# Changes to a nanobody against an HTH cro/C1-type domain

The target is an HTH cro/C1-type domain-containing protein.

Target sequence: MRNKLIDKAIGMVGSQQKLAEICNVKQPSVWAWLHGKKKPSATSAKRIELATNGAIQANKLRPDLHEIFGEV

Starting nanobody, numbered sequentially rather than by an antibody scheme: QVQLVETGGGLVQAGGSLRLSCAASGNLSKFNSFGWYRQAPGKQRELVAAIGRGGATNYADSVQGRFTISRDNAKNAVYLQMNSLTPEDTAVYFCNAPLLGAGGPSGIKQYWGQGTQVTVSS

Here is the predicted structure of the unmutated complex.
Amino acid sequence: MRNKLIDKAIGMVGSQQKLAEICNVKQPSVWAWLHGKKKPSATSAKRIELATNGAIQANKLRPDLHEIFGEV
Amino acid sequence: QVQLVETGGGLVQAGGSLRLSCAASGNLSKFNSFGWYRQAPGKQRELVAAIGRGGATNYADSVQGRFTISRDNAKNAVYLQMNSLTPEDTAVYFCNAPLLGAGGPSGIKQYWGQGTQVTVSS
């Protein structure tokens, strides 16, 4: 259930609260992503990718959005 | 306002080592990560290594175990130690830093250095 990509993104930016600020969402949204309860939006996935220098790729966070982010 | 300057590139024999440095200017207190990218002739720019504010790192599979990224927050500098170099590592290496909340697409502005050439001879 724990999303390893979100977990790594949190480690890179420092905290769940910091990731929420980066994505312009509330911290409970990041908690929901981390525990597999929700998926980040397309905008959040892109912000995570950019904020982590591509270490966490949007097309891996949202492989279902391949027309936007390309194939995994 | 933010400028990134890469140094440390050059010519090295296969099996050798280089240490790249990226010095940042300006106020960088909001930067959460730094990355090294490289671009070989005729190829797309690719991420080599990234390091976050908390010290977590990421490496491309092709450099895992050979390259080490580090940062010195007091000097606003990022380093890439490159060991066991091969000719396939030949590329221009770029330092990159996203600034959150600085505008630009997706609300994040990308800062890039001019690049430093690394050439690995056989």
């Amino acid at each position: 259930m724990r999303n390893k990509l979100i977990d790594k993104a949190i480690g890179m930016v420092g905290s769940q609260q910091k990731l929420a600020e980066i994505c312009n969402v509330k911290q409970p949204s990041v908690w929901a992503w981390l525990h597999g309860k929700k998926k980040p939006s397309a905008t959040s996935a892109k912000r995570i990718e950019l904020a982590t220098n591509g270490a966490i790729q949007a097309n891996k966070l949202r492989p279902d959005l391949h027309e936007i982010f390309g194939e995994v | 306002q933010v400028q990134l300057v890469e140094t440390g590139g050059g010519l090295v024999q296969a099996g050798g080592s280089l240490r790249l440095s990226c010095a940042a200017s300006g106020n960088l207190s909001k930067f959460n990560s730094f990355g090294w990218y490289r671009q070989a002739p005729g190829k797309q720019r690719e991420l080599v290594a990234a390091i976050g504010r908390g010290g977590a790192t990421n490496y491309a599979d092709s450099v895992q175990g050979r390259f080490t990224i580090s940062r010195d927050n007091a000097k606003n500098a990022v380093y890439l130690q490159m060991n066991s170099l091969t000719p396939e590592d030949t590329a221009v290496y770029f330092c990159n830093a996203p600034l959150l909340g600085a505008g630009g697409p997706s609300g994040i502005k990308q800062y890039w250095g001019q690049g430093t050439q690394v050439t690995v001879s056989s």

All structures and binding outcomes here are computed predictions, and none comes from an assay.

## CDR1 and CDR3

The first candidate combines F34V in the binder's CDR1 with I108Y in CDR3, and it ranks better than the start. The starting nanobody has no reliable placement on the target. Now Y108 rests against target L50, while V34 only grazes target N53. An aromatic ring covering a leucine is plausibly useful, but either change could be responsible. Both carry forward into the parent sequence, the running best on which each candidate is built.

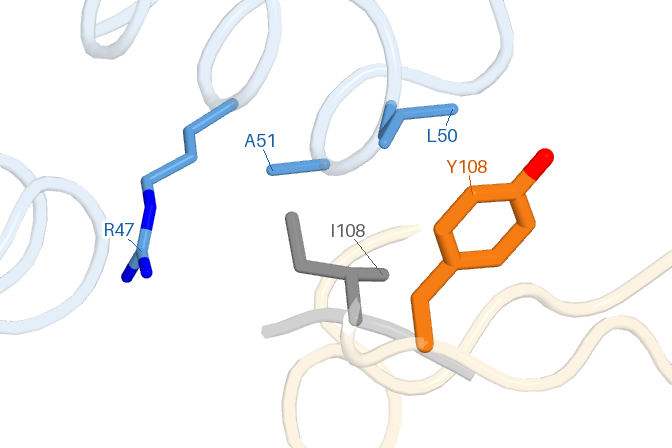
I108Y beside target R47, L50 and A51, with the old side chain gray, the new one orange and target residues blue. Dashes in these pictures mark polar contacts in a single prediction; the text follows the consensus of the predictions, so the two can differ.

## CDR2 at target M12 and CDR1 at target N53

A56Y, in CDR2, scores below the parent sequence. The alanine sits against G11 and M12 on a target helix, and with tyrosine the complex is no longer predicted with confidence. A spot that suits a methyl group probably lacks room for a ring.

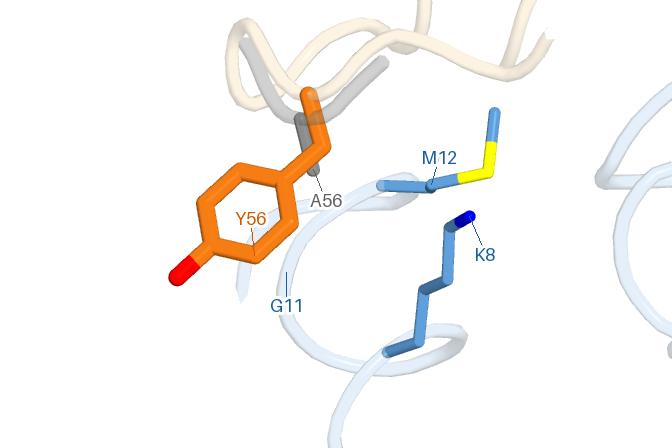
A56Y with target K8, G11 and M12.

Pairing S33R in CDR1 with G54D in CDR2 brings a large predicted loss. In the parent, S33 hydrogen-bonds to the backbone of target A51 and N53, and binder G54 makes a backbone-to-backbone hydrogen bond with target M12. The candidate has no dependable pose. Both changes put bulk and charge close to the target's main chain, so either could be at fault.

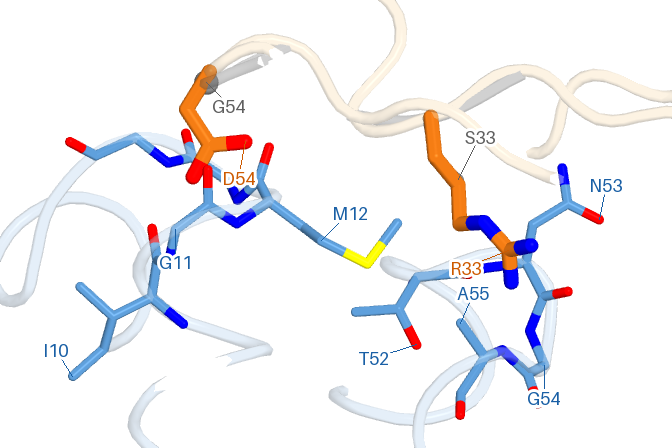
S33R and G54D laid onto the parent's pose, near target M12, V13, T52 and N53.

G52T, in CDR2, ranks better and joins the parent sequence. Glycine hardly reaches target M12, whereas threonine lies against it and hydrogen-bonds to its backbone. With both a methyl and a hydroxyl, threonine seems well matched to a nonpolar side chain beside an accessible backbone.

Contacts shift elsewhere too. Binder S33 trades its bond to the backbone of target A51 for one to L50, and leans on target N53 instead of target T52. Binder Y108 reaches target K46, while binder N32 leaves target I22.

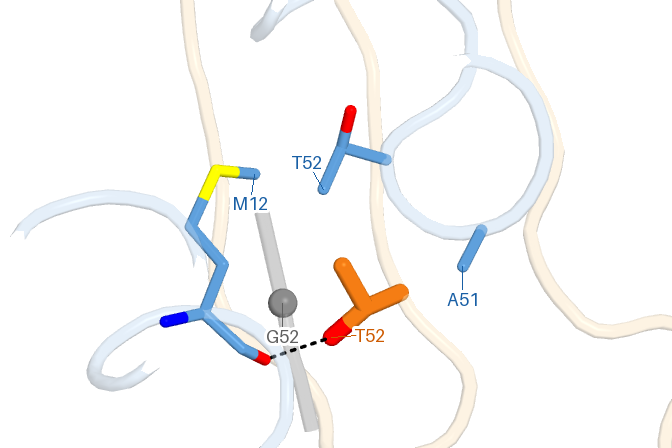
Binder G52T with target M12, A51 and T52.

## CDR1 and CDR3 around target L50

With N32G in CDR1 and L100I in CDR3, the candidate ranks worse. N32 rests on target A51, which glycine scarcely touches. I100 keeps the leucine's contacts with target R47 and L50 and adds A51, so touching more residues does not ensure a better rank. A looser CDR1 or the different branching of isoleucine may explain the drop.

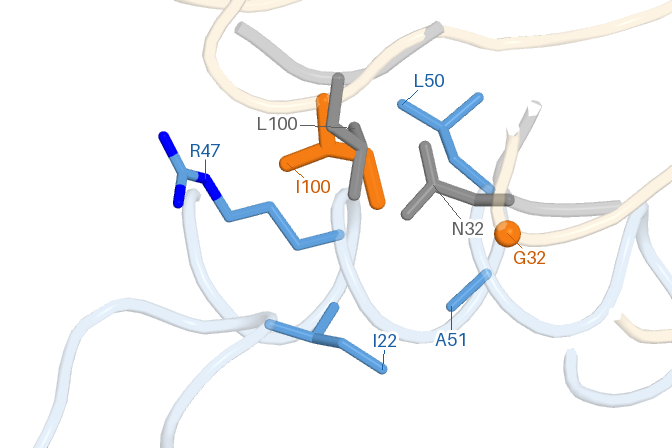
L100I and N32G with target I22, R47, L50 and A51.

S33H, alone in CDR1, scores far below the parent. Serine hydrogen-bonds to the backbone of target L50 and N53 and to the N53 side chain, where a helix gives way to a loop. Histidine leaves the binder without a convincing placement. Its ring can form hydrogen bonds, but is probably too large to make these ones.

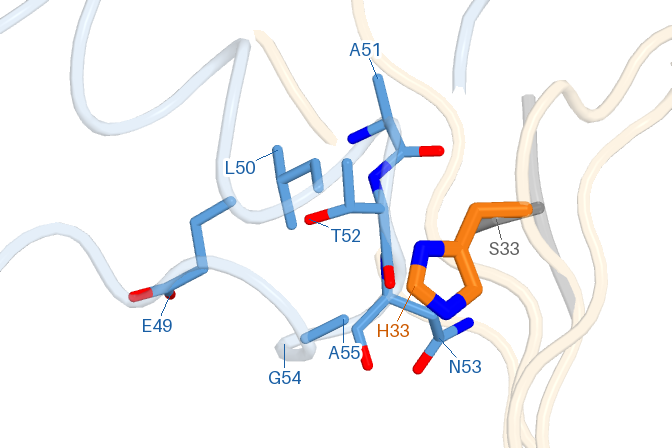
S33H overlaid on the parent's pose, with target residues E49 through A55.

The CDR3 changes P98E and Y108D together rank far worse. Both parent residues lie against target L50, and Y108 also meets target K46. No trustworthy pose remains. Acids might look attractive near target K46 and R47, but the likely cost is replacing the nonpolar cover of L50 with charges that prefer water.

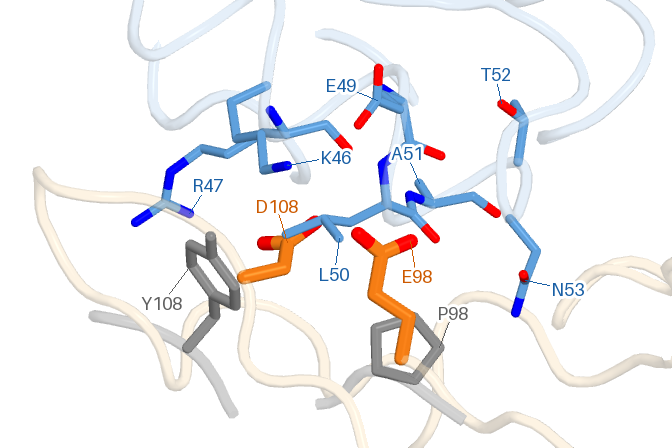
Y108D and P98E laid onto the parent's pose, near target K46, R47, L50 and N53.

## CDR2 beside target V13

G54A in the binder's CDR2 gives a predicted gain and is kept. In the current parent this glycine has no consistent target contact, while alanine settles against V13 on the target helix. The added methyl probably extends the nonpolar contact next to target M12, and it may also make the loop less flexible.

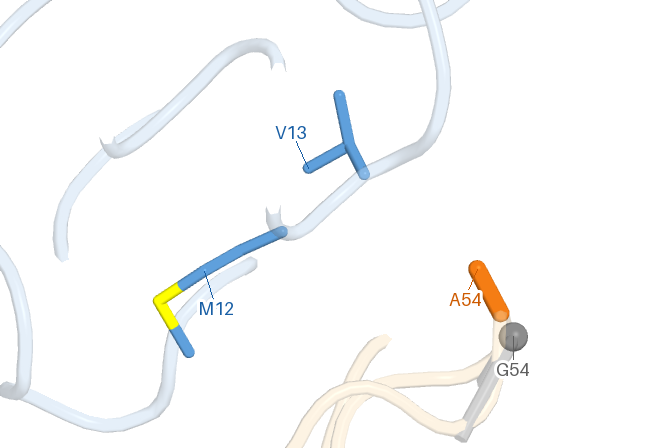
Binder G54A with target M12 and V13.

## Around the target's N53 loop

V34L, in CDR1, ranks about level with the parent, so valine stays. Either side chain only brushes target N53, and binder S33 picks up a contact with target A51. Position 34 appears too peripheral for a modest increase in aliphatic size to matter.

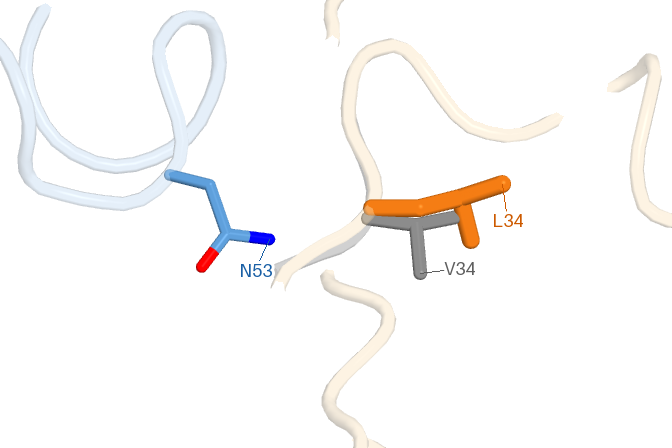
V34L beside target N53.

A large predicted loss follows from S33Y in the same loop. Serine fits against target T52 and N53 while bonding to the L50 and N53 backbone and the N53 side chain. With tyrosine, the placement becomes uncertain. Tyrosine retains a hydroxyl, but holds it at the far end of a ring, presumably well beyond the spot where those bonds form.

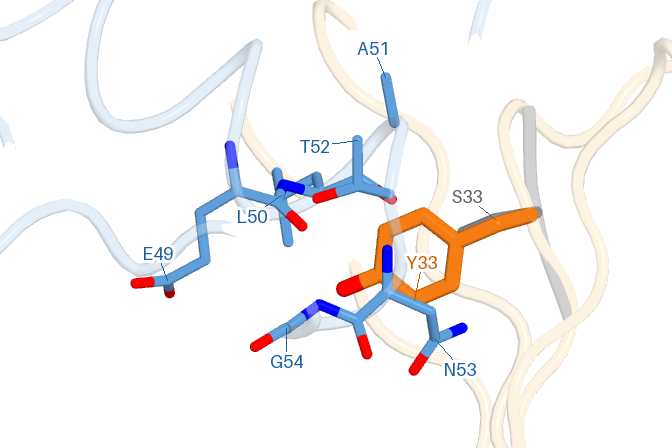
S33Y superimposed on the parent's pose, with target residues E49 through G54.

S33Q in CDR1 with N96H in CDR3 ranks far worse. In the parent, both S33 and N96 hydrogen-bond to target N53, and the candidate finds no reliable pose. The replacements are polar but larger, which suggests that geometry matters here as much as polarity. Their separate effects are unknown.

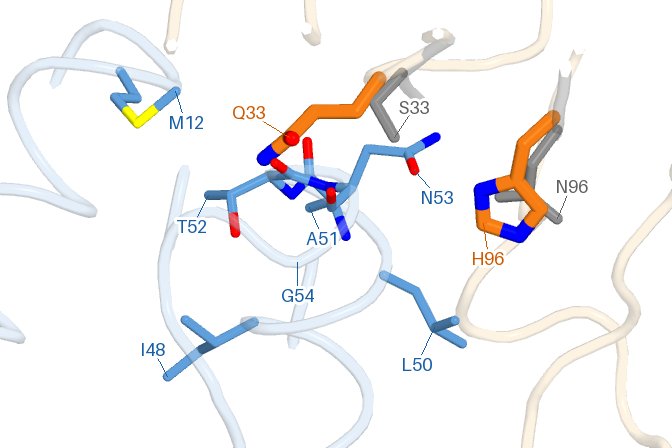
S33Q and N96H laid onto the parent's pose, around target L50, T52 and N53.

S33D by itself scores far below the parent sequence. The serine's hydrogen bonds to target L50 and N53 give way to a complex with no well-defined arrangement. Aspartate is only modestly larger, but its carboxylate cannot donate a hydrogen bond and would be poorly suited to facing backbone carbonyls.

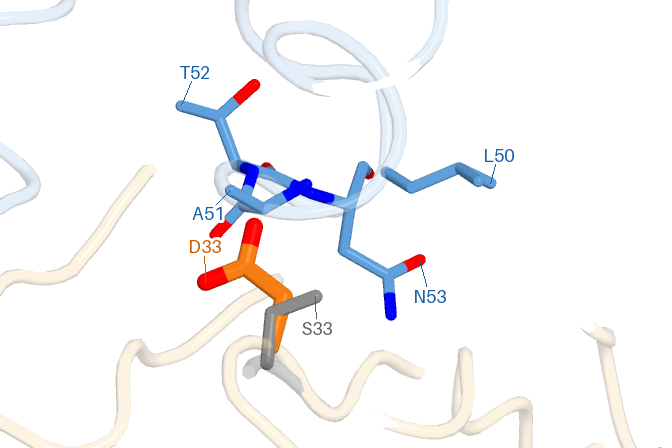
S33D overlaid on the parent's pose, with target L50, A51, T52 and N53.

## The target helix bearing K46 and L50

Y108G, in CDR3, ranks worse. Tyrosine covers target K46 and L50, whereas glycine holds no lasting contact. Binder S33 gains a hydrogen bond to the backbone of target A51, which evidently does not compensate. Because the change stands alone, it supports a real contribution from tyrosine in the model, probably through nonpolar contact.

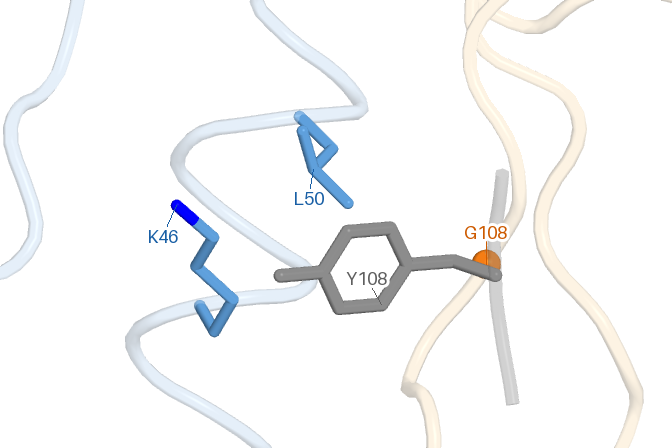
Y108G with target K46 and L50.

Combining S33Q with Y108G produces a large predicted loss. The parent's hydrogen-bonding serine at target N53 and its ring over target K46 and L50 are both removed, and the binder cannot be placed with confidence. Y108G alone costs less, so glutamine at 33 appears to add harm of its own.

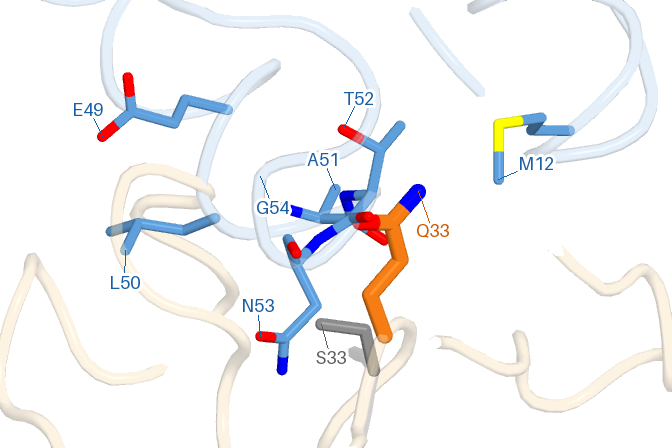
S33Q laid onto the parent's pose, near target M12, L50, T52 and N53.

V34D in CDR1 and P98G in CDR3 together score below the parent. D34, like valine, only skims target N53. Proline rests on target L50, but glycine makes just glancing contact with L50 and N53. Binder N96 also loses a backbone hydrogen bond with target N53, and contact with target A51 passes from binder N32 to S33 and L100. A more flexible CDR3 could explain the result, as could a charge at a formerly nonpolar position.

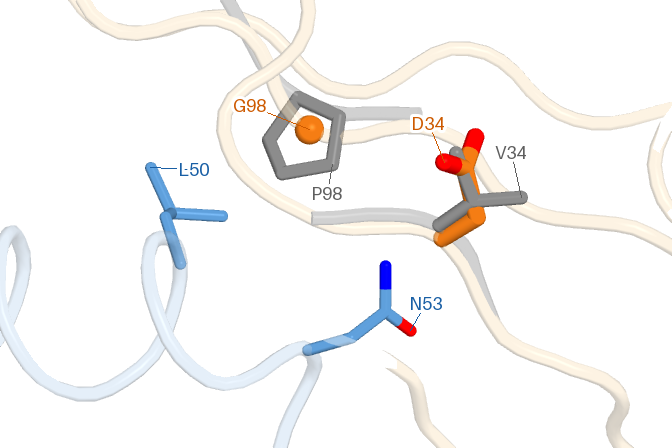
P98G and V34D with target L50 and N53.

## CDR2 along target K8 and M12, with CDR3 at L50

T57I, in CDR2, leaves the rank essentially unchanged and is not kept. Threonine makes only marginal contact with target M12, and isoleucine has no steady partner. Extra nonpolar surface presumably offers little when it does not face the target.

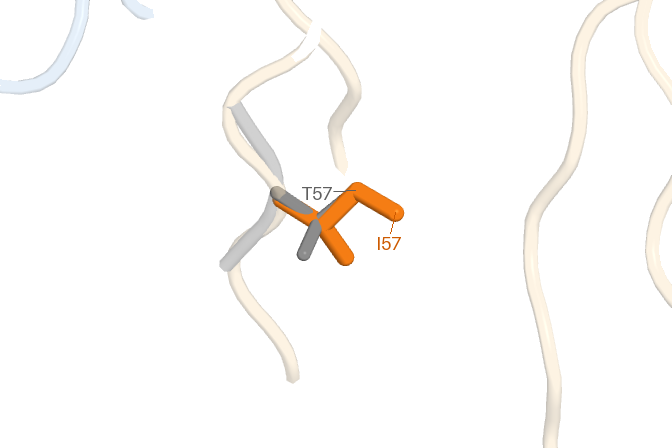
T57I, with no target residue close enough to be drawn.

N58D in CDR2 and P98I in CDR3 score above the parent, and both carry forward. N58 hydrogen-bonds to target K8 and touches target A55. Aspartate turns that bond into a salt bridge, keeps A55 and also reaches target M12. I98 lies against target L50, as proline does.

Elsewhere, binder L100 moves from target R47 to A51, binder N32 leaves A51, and binder Y108 leaves target K46. Pairing an acid with lysine is an appealing explanation, but isoleucine may also fit L50 better, and neither change is tested alone.

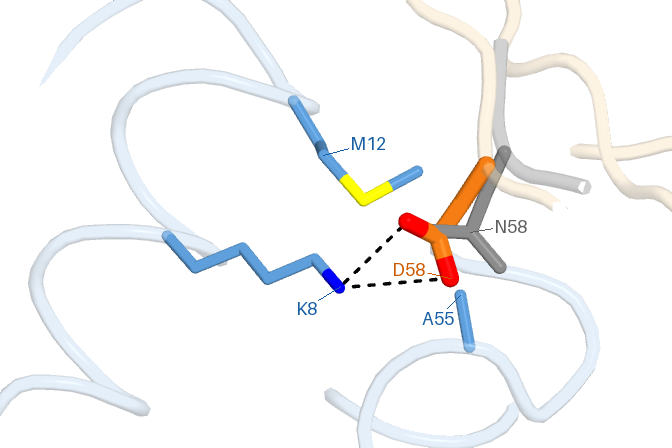
N58D with target K8, M12 and A55.

The candidate carrying A56L in CDR2 and Y108I in CDR3 ranks far worse. Position 56 still meets target M12, position 108 still meets target L50, and binder D58 adds close contact with target K8. The contacts do not explain a drop this large. Crowding at 56 or loss of the ring at 108 would each be consistent with earlier candidates.

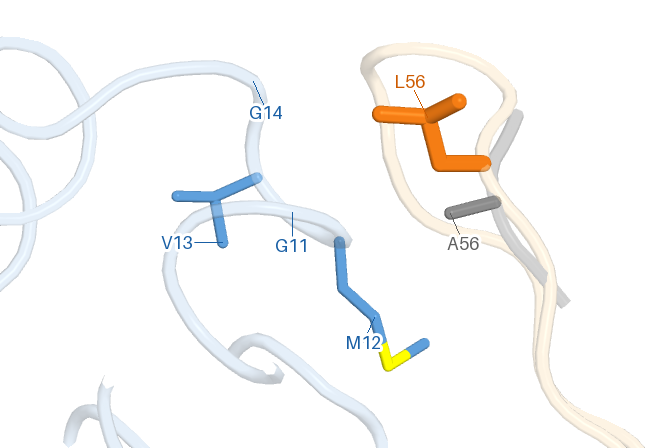
A56L with target G11, M12, V13 and G14.

## CDR1 at the target's helix-to-loop junction

S33D, now made in the parent containing D58 and I98, again gives a large predicted loss. Serine nestles against target T52 and N53 and hydrogen-bonds with L50 and N53, while aspartate yields no credible pose. The changes elsewhere do not appear to relax the need for a small, neutral hydrogen-bond donor here.

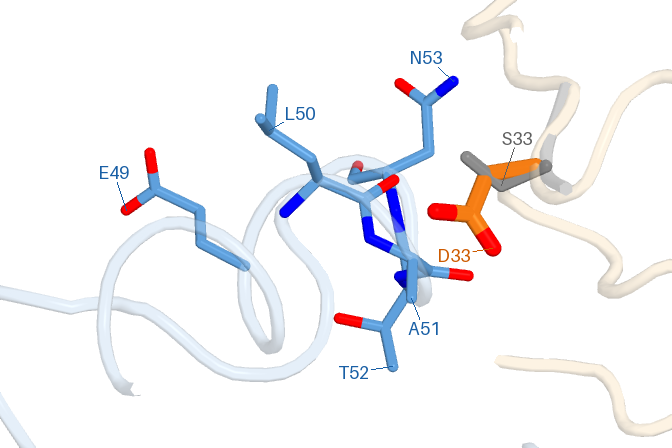
S33D superimposed on the parent's pose, with target residues E49 through N53.

## The whole interface

The best design overall carries F34V, G52T, G54A, N58D, P98I and I108Y. It ranks far better than the start, and its interface is predicted with confidence.

Final sequence: QVQLVETGGGLVQAGGSLRLSCAASGNLSKFNSVGWYRQAPGKQRELVAAITRAGATDYADSVQGRFTISRDNAKNAVYLQMNSLTPEDTAVYFCNAILLGAGGPSGYKQYWGQGTQVTVSS

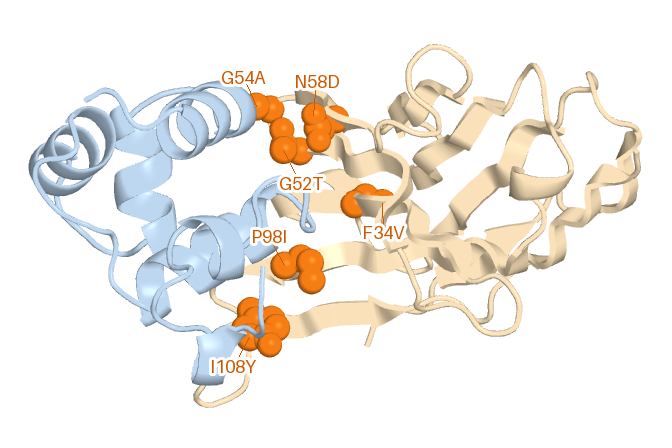
The whole final complex, with the target pale blue, the binder pale orange and side chains that differ from the start as orange spheres.

The predictions favor a closely fitted polar center around target N53. Binder S33, N96 and framework Y37 all hydrogen-bond to that residue, while framework L47 rests on neighboring target G54 and A55. Serine at 33 is the clearest preference, since every candidate replacing it ranks far worse. N96 is changed only alongside S33, and Y37 and L47 are never varied, so their roles rest mainly on modelled contacts.

At target L50 and A51, the predictions favor nonpolar cover from CDR3, supplied by aliphatic I98 and L100 and aromatic Y108. Along the target helix bearing K8, M12 and V13, they favor compact CDR2 side chains: threonine at 52 to contact M12 and bond to its backbone, and alanine at 54 and 56. Aspartate at 58 pairs with target K8, though its benefit is not separated from that of I98.

The predictions argue against larger or charged residues at binder position 33, a bulky side chain at 56, and removal of the ring at 108. Acids or glycine at the CDR3 positions facing target L50 also fare poorly, mostly in combined changes. The swaps V34L and T57I, at the margins of the interface, make little predicted difference.